User: The target is a hemerythrin-like domain-containing protein from unclassified Betaproteobacteria.

Target sequence: MPKTKPTTPSAIELLKQDHDYLKQAYRRFEKMDRQDRPALRALVGDVCRVLETHVKLEEELFYPAVRKVLGDEDLMHEAEIAHDFAKILVGRLKRMKVTDSAYVATFTVLCEYVMQHIKDEESEIFDKAKRRKLDLQALGRKLIARKIDLEEAK

Starting nanobody: EVQLVESGGGLVQPGGSLRLSCAASGFTVAYYNMAWFRQAPGKEREFVAESRRSGKTDYGASVVGRFTMSRDDSKNTVYLQMNSLRAEDTAVYYCAAKNFGLSRGPANYWGQGTLVTVSS

A model of the two together, with the target as the first chain:
């Protein structure tokens, strides 16, 4: 009987799992009763926490490794600038009350930026990185370890 | 697509033991915080156990010392070993996953549940 070998998840697989959560969260947002303020606050808070952690993992570990093998500085700068925009909107949401008249609009714009960034990143960075000599499994292990540290830090 | 599939529920006598499994697909258990919750008919959902991605565990007061949660990252599966079962442990048990943060609150993903009945 063949045995199922343990799989070591690649960094791209793990980061795509974050992308899948963000896509699902945006679909939930599109369907929710936006007058249900506790549910809205909880969803927005969760998205912001996941996005902040995801961006840190990419900027600290994934992007430096990918930059070395892709050799496309414009592409990497574009990705980092997209992250800067997301960080600004996350910061605004953290300072707002769920009752602020612009809360839903601010979150909508954040989600739309994030969806476009995900599309571009997967097609321009992830697909190209898969074809290069980069140990994505070792990088995946580093992402897991760093995610643990980020969650446990104060 | 994310799925959590619980199994191992059934009928058991008081004082007995049962082991629940939760097989995950569409995400990597090692990248998530995992939890068990339960809900008895007519009652609110109750936190049972959490296994953080670090391996750290935490238990609800009603089950501490009797239940043990574990994970097998190589099988993408988590377990709940339930010992010294009591009638009040009768409930539908749910596996849950959270991408980031403490998991005693709402989870991101839920399984369908598996029924545990503790009866003589």
């Amino acid at each position: 009987m063949p045995k199922t070998k343990p799989t070591t998840p690649s960094a791209i697989e793990l980061l795509k799992q974050d992308h899948d959560y963000l896509k699902q969260a945006y679909r939930r947002f599109e369907k929710m009763d936006r007058q249900d303020r506790p549910a809205l606050r909880a969803l927005v808070g969760d998205v912001c926490r996941v996005l902040e952690t995801h961006v840190k993992l990419e900027e600290e570990l994934f992007y430096p490794a990918v930059r070395k093998v892709l050799g496309d500085e414009d592409l990497m700068h574009e990705a980092e600038i997209a992250h800067d925009f997301a960080k600004i909107l996350v910061g605004r949401l953290k300072r707002m009350k769920v009752t602020d008249s612009a809360y839903v609009a601010t979150f909508t714009v954040l989600c739309e930026y994030v969806m476009q960034h995900i599309k571009d990143e997967e097609s321009e960075i992830f697909d190209k990185a898969k074809r290069r000599k980069l140990d994505l499994q070792a990088l995946g292990r580093k992402l897991i370890a760093r995610k643990i540290d980020l969650e446990e830090a104060k | 697509e994310v799925q959590l599939v619980e199994s191992g529920g059934g009928l058991v006598q008081p004082g007995g033991s049962l082991r629940l499994s939760c097989a995950a697909s569409g995400f990597t258990v090692a990248y998530y915080n995992m939890a068990w919750f339960r809900q008895a008919p007519g009652k609110e959902r109750e936190f049972v156990a959490e296994s953080r991605r670090s391996g750290k565990t935490d238990y609800g007061a009603s089950v501490v010392g009797r239940f043990t949660m574990s994970r097998d990252d190589s099988k993408n599966t988590v377990y709940l070993q339930m010992n010294s079962l009591r009638a009040e442990d009768t409930a539908v048990y749910y596996c849950a996953a959270k991408n980031f943060g403490l998991s005693r609150g709402p989870a991101n993903y839920w399984g369908q549940g598996t029924l545990v009945t503790v009866s003589s």

Advisor: All structures here are predictions, and every binding outcome is computed from them rather than measured.

User: Numbering sequentially, what happens with the binder replacements phenylalanine 27 to leucine, alanine 30 to serine and phenylalanine 100 to methionine?

Advisor: The modelled interface deteriorates sharply. In CDR3, Phe100 rests against target Thr53, Leu150 and Glu151, whereas methionine lies against Lys147. Binder Asn99 and Asn108 also lose hydrogen bonds. The CDR1 positions 27 and 30 remain peripheral, and no replacement can be singled out.

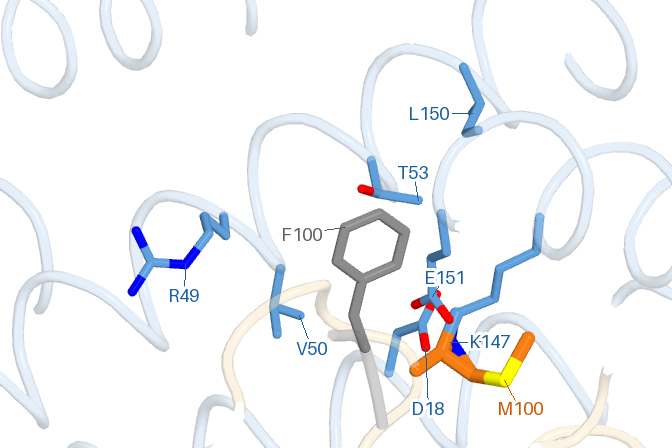
Phenylalanine 100 to methionine near Thr53, Lys147, Leu150 and Glu151, with the old side chain gray, the new orange and target residues blue. Throughout, dashed lines are the polar contacts of just the one model drawn; only those that persist from model to model count as bonds in the text.

User: What about tyrosine 32 to tryptophan?

Advisor: Predicted affinity decreases greatly. Tyr32 in CDR1 only grazes target Gln17, yet the variant cannot be placed reliably. The larger ring may not fit these surroundings.

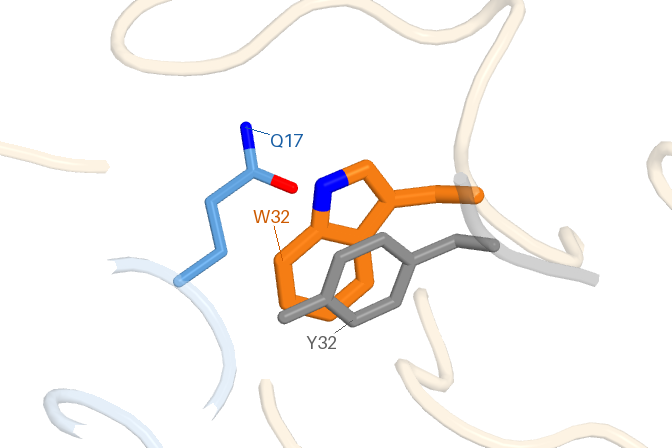
Tyrosine 32 to tryptophan beside target Gln17.

User: And glycine 101 to aspartate?

Advisor: This is predicted to be very damaging. Gly101 in CDR3 hydrogen-bonds through its backbone to target Glu151. Aspartate loses that bond, perhaps because it brings bulk and negative charge toward an acidic residue.

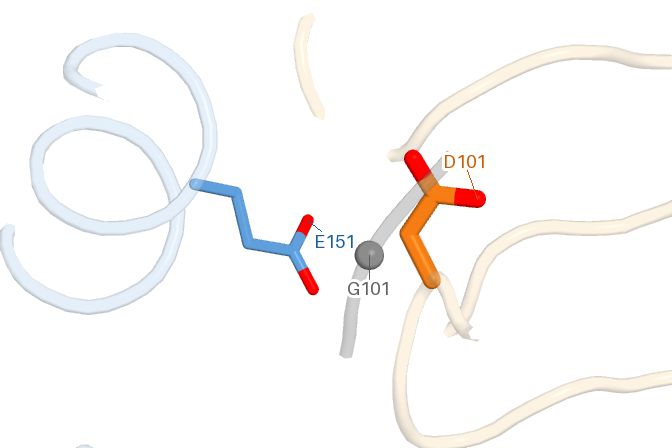
Glycine 101 to aspartate beside target Glu151.

User: Suppose we combine phenylalanine 27 to leucine, alanine 30 to serine and tyrosine 32 to tryptophan?

Advisor: Predicted binding is stronger, and this variant becomes the working design. Trp32 now lies against target Gln17 and hydrogen-bonds to it, while Leu27 and Ser30 hardly meet the target. Since tryptophan alone fares poorly, its companions probably accommodate it, perhaps through the room left by leucine.

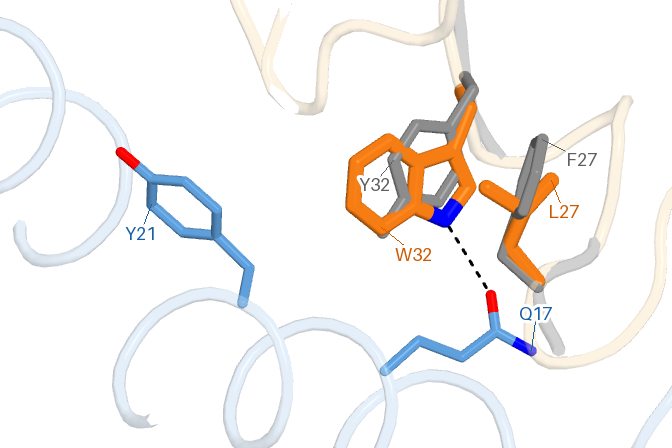
Tyrosine 32 to tryptophan and phenylalanine 27 to leucine, with target Gln17 and Tyr21.

User: What does leucine 102 to glutamate do?

Advisor: The modelled interface improves, so Glu102 joins the working design. Neither side chain makes lasting target contact from this CDR3 position, which leaves the gain unexplained.

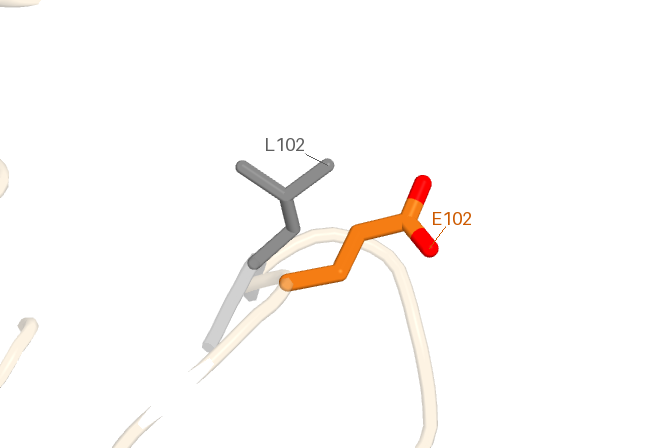
Leucine 102 to glutamate, with no target residue close enough to draw.

User: How about leucine 27 to phenylalanine, phenylalanine 100 to tyrosine and asparagine 108 to aspartate?

Advisor: This variant is expected to be a much weaker binder. Tyr100 gives up target Leu150 and Lys154, and Asp108 in CDR3 loses the hydrogen bond to target Asp46, plausibly through repulsion. The binder shifts, breaking its Thr28 bonds to target Gln17. Restoring Phe27 might also crowd binder Trp32.

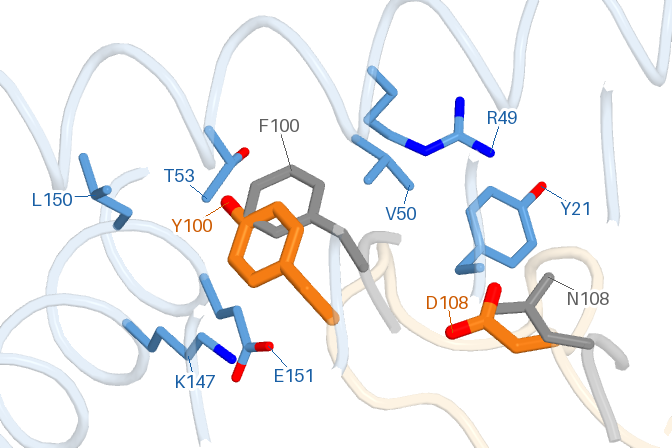
Phenylalanine 100 to tyrosine and asparagine 108 to aspartate, with target Tyr21, Thr53, Leu150 and Glu151.

User: And glycine 26 to arginine with leucine 27 to tyrosine?

Advisor: Predicted affinity decreases steeply. Both CDR1 positions still only skim target Gln17, with arginine also brushing Asp20. Farther away, binder Asn99 loses its backbone bond to target Lys147, so the added bulk may disturb how the loops sit.

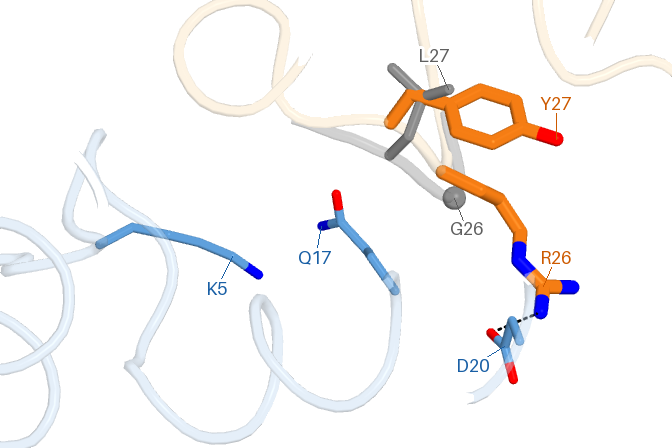
Glycine 26 to arginine and leucine 27 to tyrosine, near target Lys5, Gln17 and Asp20.

User: What comes of tyrosine 31 to aspartate?

Advisor: Predicted binding is far weaker. Tyr31 in CDR1 nestles among target Leu14, Leu57, Ile144 and Lys147 and hydrogen-bonds to Asp18. The variant has no dependable placement, probably because aspartate cannot fill this largely hydrophobic pocket and repels Asp18.

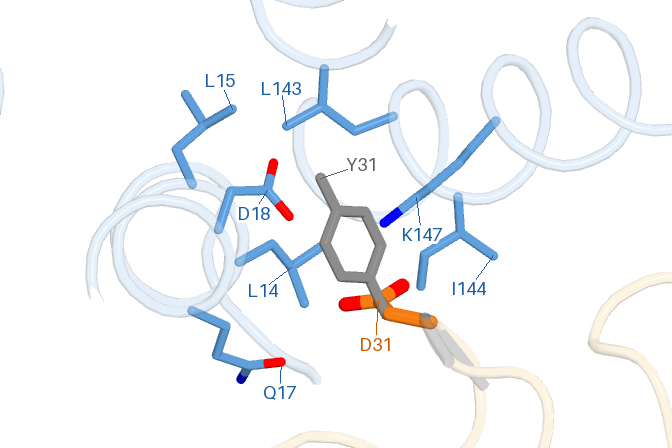
Tyrosine 31 to aspartate, overlaid on the earlier pose near target Leu14, Asp18, Ile144 and Lys147.

User: What about tyrosine 31 to threonine with arginine 52 to glutamate?

Advisor: The pair is predicted to be highly damaging, leaving the binding position uncertain. Threonine is probably too short for the tyrosine's pocket. Arg52 in CDR2 forms a salt bridge with target Glu151, which glutamate would repel. Either could be responsible.

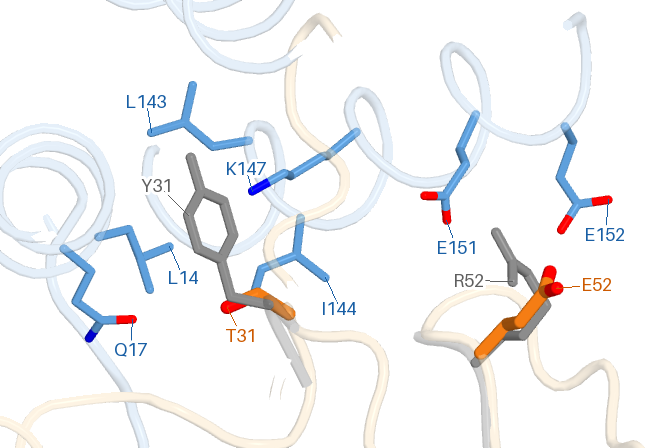
Tyrosine 31 to threonine and arginine 52 to glutamate, overlaid on the earlier pose near target Leu14, Lys147 and Glu151.

User: And asparagine 33 to tyrosine with asparagine 99 to glutamate?

Advisor: The modelled interface deteriorates markedly. Tyr33 in CDR1 loses asparagine's hydrogen bond to target Glu151. In CDR3, Asn99 hydrogen-bonds to target Asp18 and Lys147; glutamate gains a salt bridge to Lys147 but sits close to the acidic Asp18 and Glu151. These mixed charges may favor a neutral side chain.

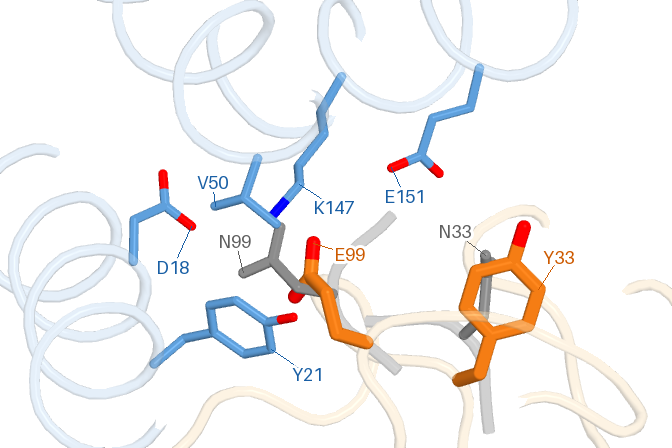
Asparagine 99 to glutamate and asparagine 33 to tyrosine, with target Asp18, Lys147 and Glu151.

User: How do threonine 28 to aspartate, serine 30 to alanine and tryptophan 32 to tyrosine fare?

Advisor: Predicted affinity decreases greatly, and no reliable complex emerges. Thr28 in CDR1 touches target Pro9 and Leu14 and hydrogen-bonds to Gln17. Aspartate likely suits those nonpolar neighbors poorly, though removing the binder's Trp32 or Ser30 may also contribute.

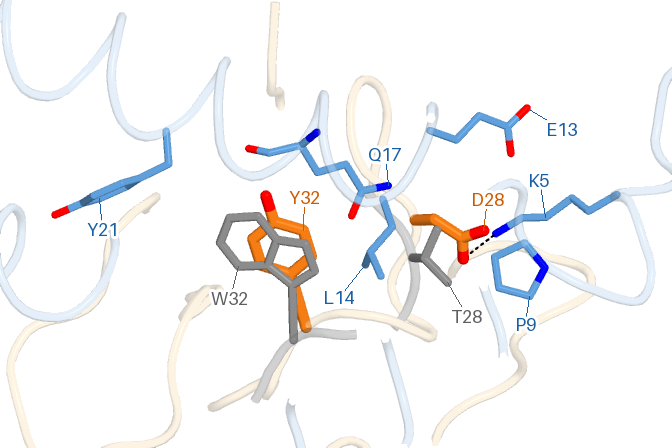
Threonine 28 to aspartate and tryptophan 32 to tyrosine, near target Pro9, Leu14 and Gln17.

User: What about tryptophan 32 to isoleucine, asparagine 99 to tyrosine and tyrosine 109 to glutamine?

Advisor: A far weaker binder is expected, and its placement is unclear. Isoleucine cannot supply tryptophan's hydrogen bond to target Gln17, tyrosine may be too bulky between target Asp18 and Lys147, and CDR3 loses the ring resting against target Gln24. Their effects cannot be separated.

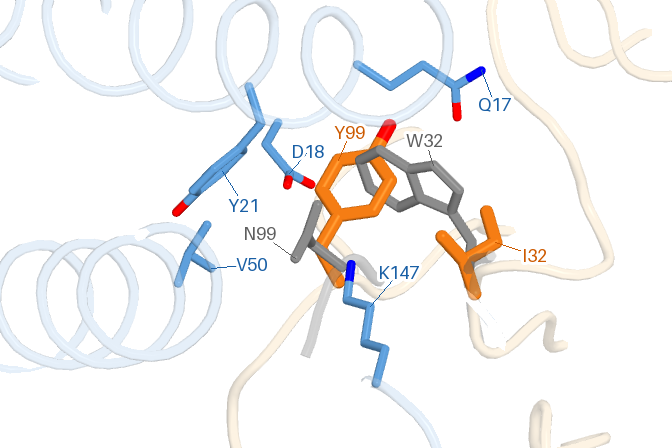
Asparagine 99 to tyrosine and tryptophan 32 to isoleucine, overlaid on the earlier pose near target Gln17, Asp18 and Lys147.

User: And leucine 27 to phenylalanine with tryptophan 32 to tyrosine?

Advisor: Predicted binding is much weaker. Phe27 now leans on target Gln17, but Tyr32 loses tryptophan's hydrogen bond and close contact there. Binder Ser54 also loses its bond to target Glu152. Ser30 remains, suggesting that it cannot substitute for the leucine and tryptophan pairing.

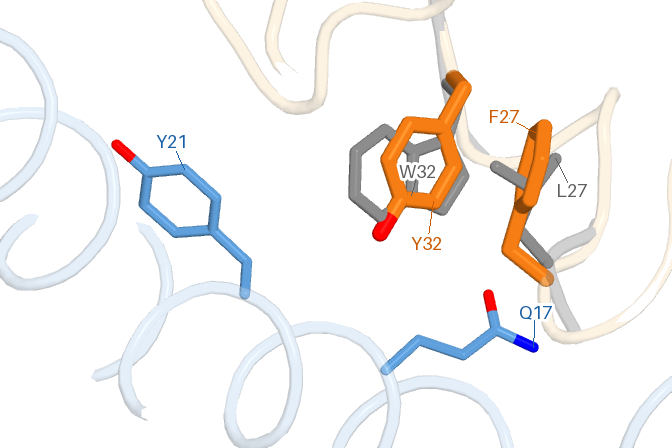
Tryptophan 32 to tyrosine and leucine 27 to phenylalanine, with target Gln17 and Tyr21.

User: What happens with glycine 26 to serine and glycine 101 to alanine?

Advisor: The modelled interface deteriorates severely. Position 26 stays peripheral, but Ala101 loses the backbone bond to target Glu151, as aspartate does. Binder Arg52 and Asn99 also lose their links to target Glu151 and Asp18, respectively. Even a methyl group may be too much at 101.

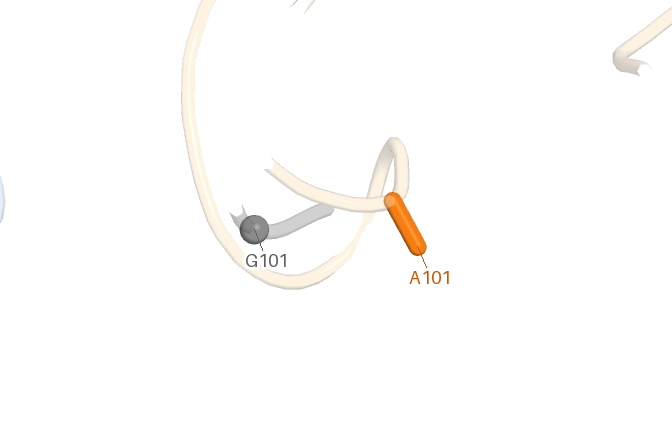
Glycine 101 to alanine, with the old binder overlaid on the new pose and no target residue close enough to draw.

User: How about phenylalanine 100 to methionine with proline 106 to glycine?

Advisor: Predicted affinity increases, making this the working design. Met100 gives up target Leu150 and Lys154 but keeps Thr53 and Glu151 and adds Arg49, Val50 and Lys147. The gain comes despite binder Asn99 and Asn108 losing hydrogen bonds. Position 106 has no stable target contact, but glycine may loosen CDR3 so that the flexible methionine settles in. Methionine also appears in the first, poorer variant, so context seems to matter.

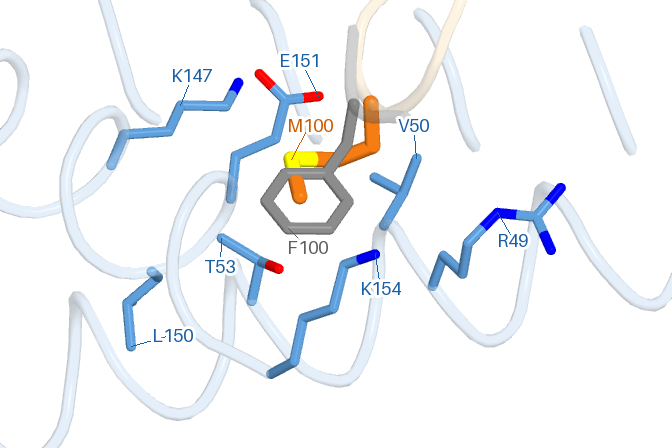
Phenylalanine 100 to methionine among target Arg49, Val50, Thr53, Lys147 and Glu151.

User: And leucine 27 to threonine, tyrosine 31 to arginine and asparagine 99 to arginine?

Advisor: Together they are predicted to be severely damaging, with no trustworthy arrangement on the target. Although arginine could pair with target Asp18, it replaces a pocket-filling ring at 31 and a compact amide at 99. Both arginines might also repel target Lys147, and the contribution of binder Thr27 is unknown.

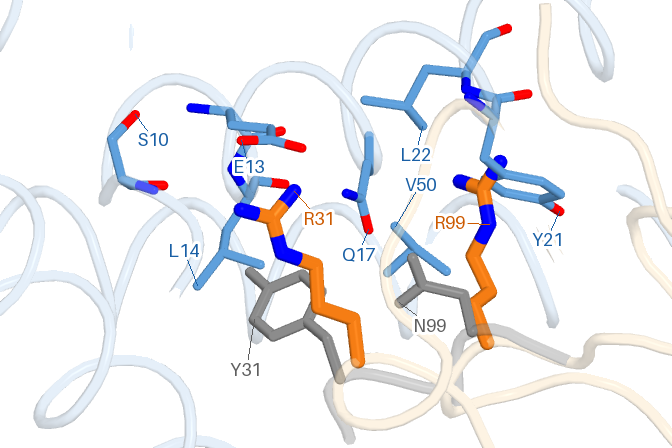
Tyrosine 31 to arginine and asparagine 99 to arginine, overlaid on the earlier pose near target Leu14, Gln17, Tyr21 and Val50.

User: What does threonine 28 to asparagine do?

Advisor: Predicted binding is far weaker, and the variant finds no convincing position. Asparagine could still hydrogen-bond to target Gln17, so threonine's branched shape and methyl group probably matter beside target Pro9 and Leu14.

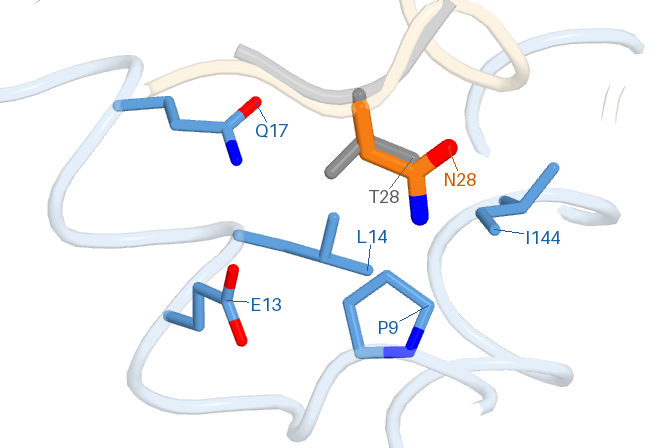
Threonine 28 to asparagine, overlaid on the earlier pose near target Pro9, Leu14 and Gln17.

User: What about threonine 28 to proline, arginine 53 to tryptophan and glycine 101 to serine?

Advisor: Predicted affinity decreases sharply, and the binder sits differently. Pro28 keeps target Pro9 but loses Leu14 and the Gln17 bonds. Trp53 in CDR2 covers target Ile144, Lys147 and Ile148 but lacks arginine's salt bridge to Glu151. Ser101 bonds to target Asp18 instead of Glu151. The new contacts apparently do not offset the losses.

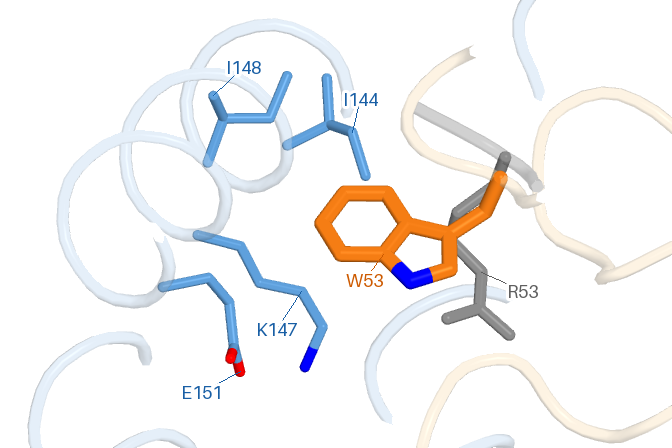
Arginine 53 to tryptophan, with the old binder overlaid on the new pose near target Ile144, Lys147, Ile148 and Glu151.

User: Which design is best overall?

Advisor: The working design carrying Leu27, Ser30, Trp32, Met100, Glu102 and Gly106 is expected to be a far stronger binder than the start, and its interface is modelled with confidence.

Final sequence: EVQLVESGGGLVQPGGSLRLSCAASGLTVSYWNMAWFRQAPGKEREFVAESRRSGKTDYGASVVGRFTMSRDDSKNTVYLQMNSLRAEDTAVYYCAAKNMGESRGGANYWGQGTLVTVSS

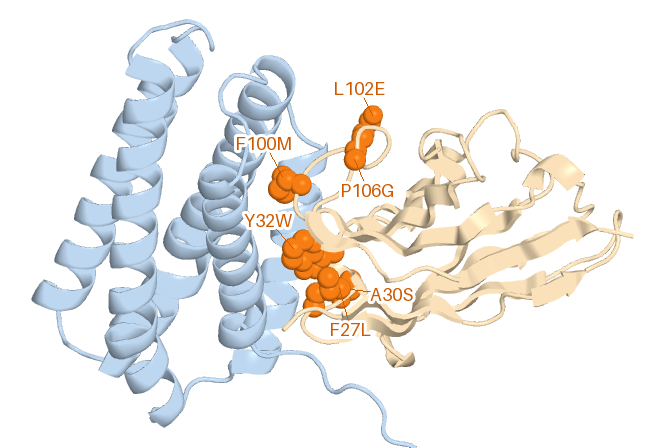
The final complex, with the target pale blue, the binder pale orange and side chains differing from the start as orange spheres.

User: What does this target want from a binder?

Advisor: The predictions favor a CDR1 with branched, polar Thr28 beside target Leu14 and Gln17, and aromatic Tyr31 filling the pocket at target Asp18. Binder Trp32 adds a bond to target Gln17 when accompanied by Leu27 and Ser30.

Target Glu151 is met by binder Arg52, Arg53, Asn33 and the Gly101 backbone, with binder Ser54 bonding to target Glu152. In CDR3, the predictions favor small, neutral Asn99 between target Asp18 and Lys147, and flexible, hydrophobic Met100 alongside Gly106. Binder Glu102 helps for unclear reasons.

They disfavor replacing binder Thr28 or Tyr31, adding a side chain at 101, and placing acids against the target's acids. Large rings at 27 appear only in poorer designs, and a replacement's predicted value can reverse with the rest of the sequence.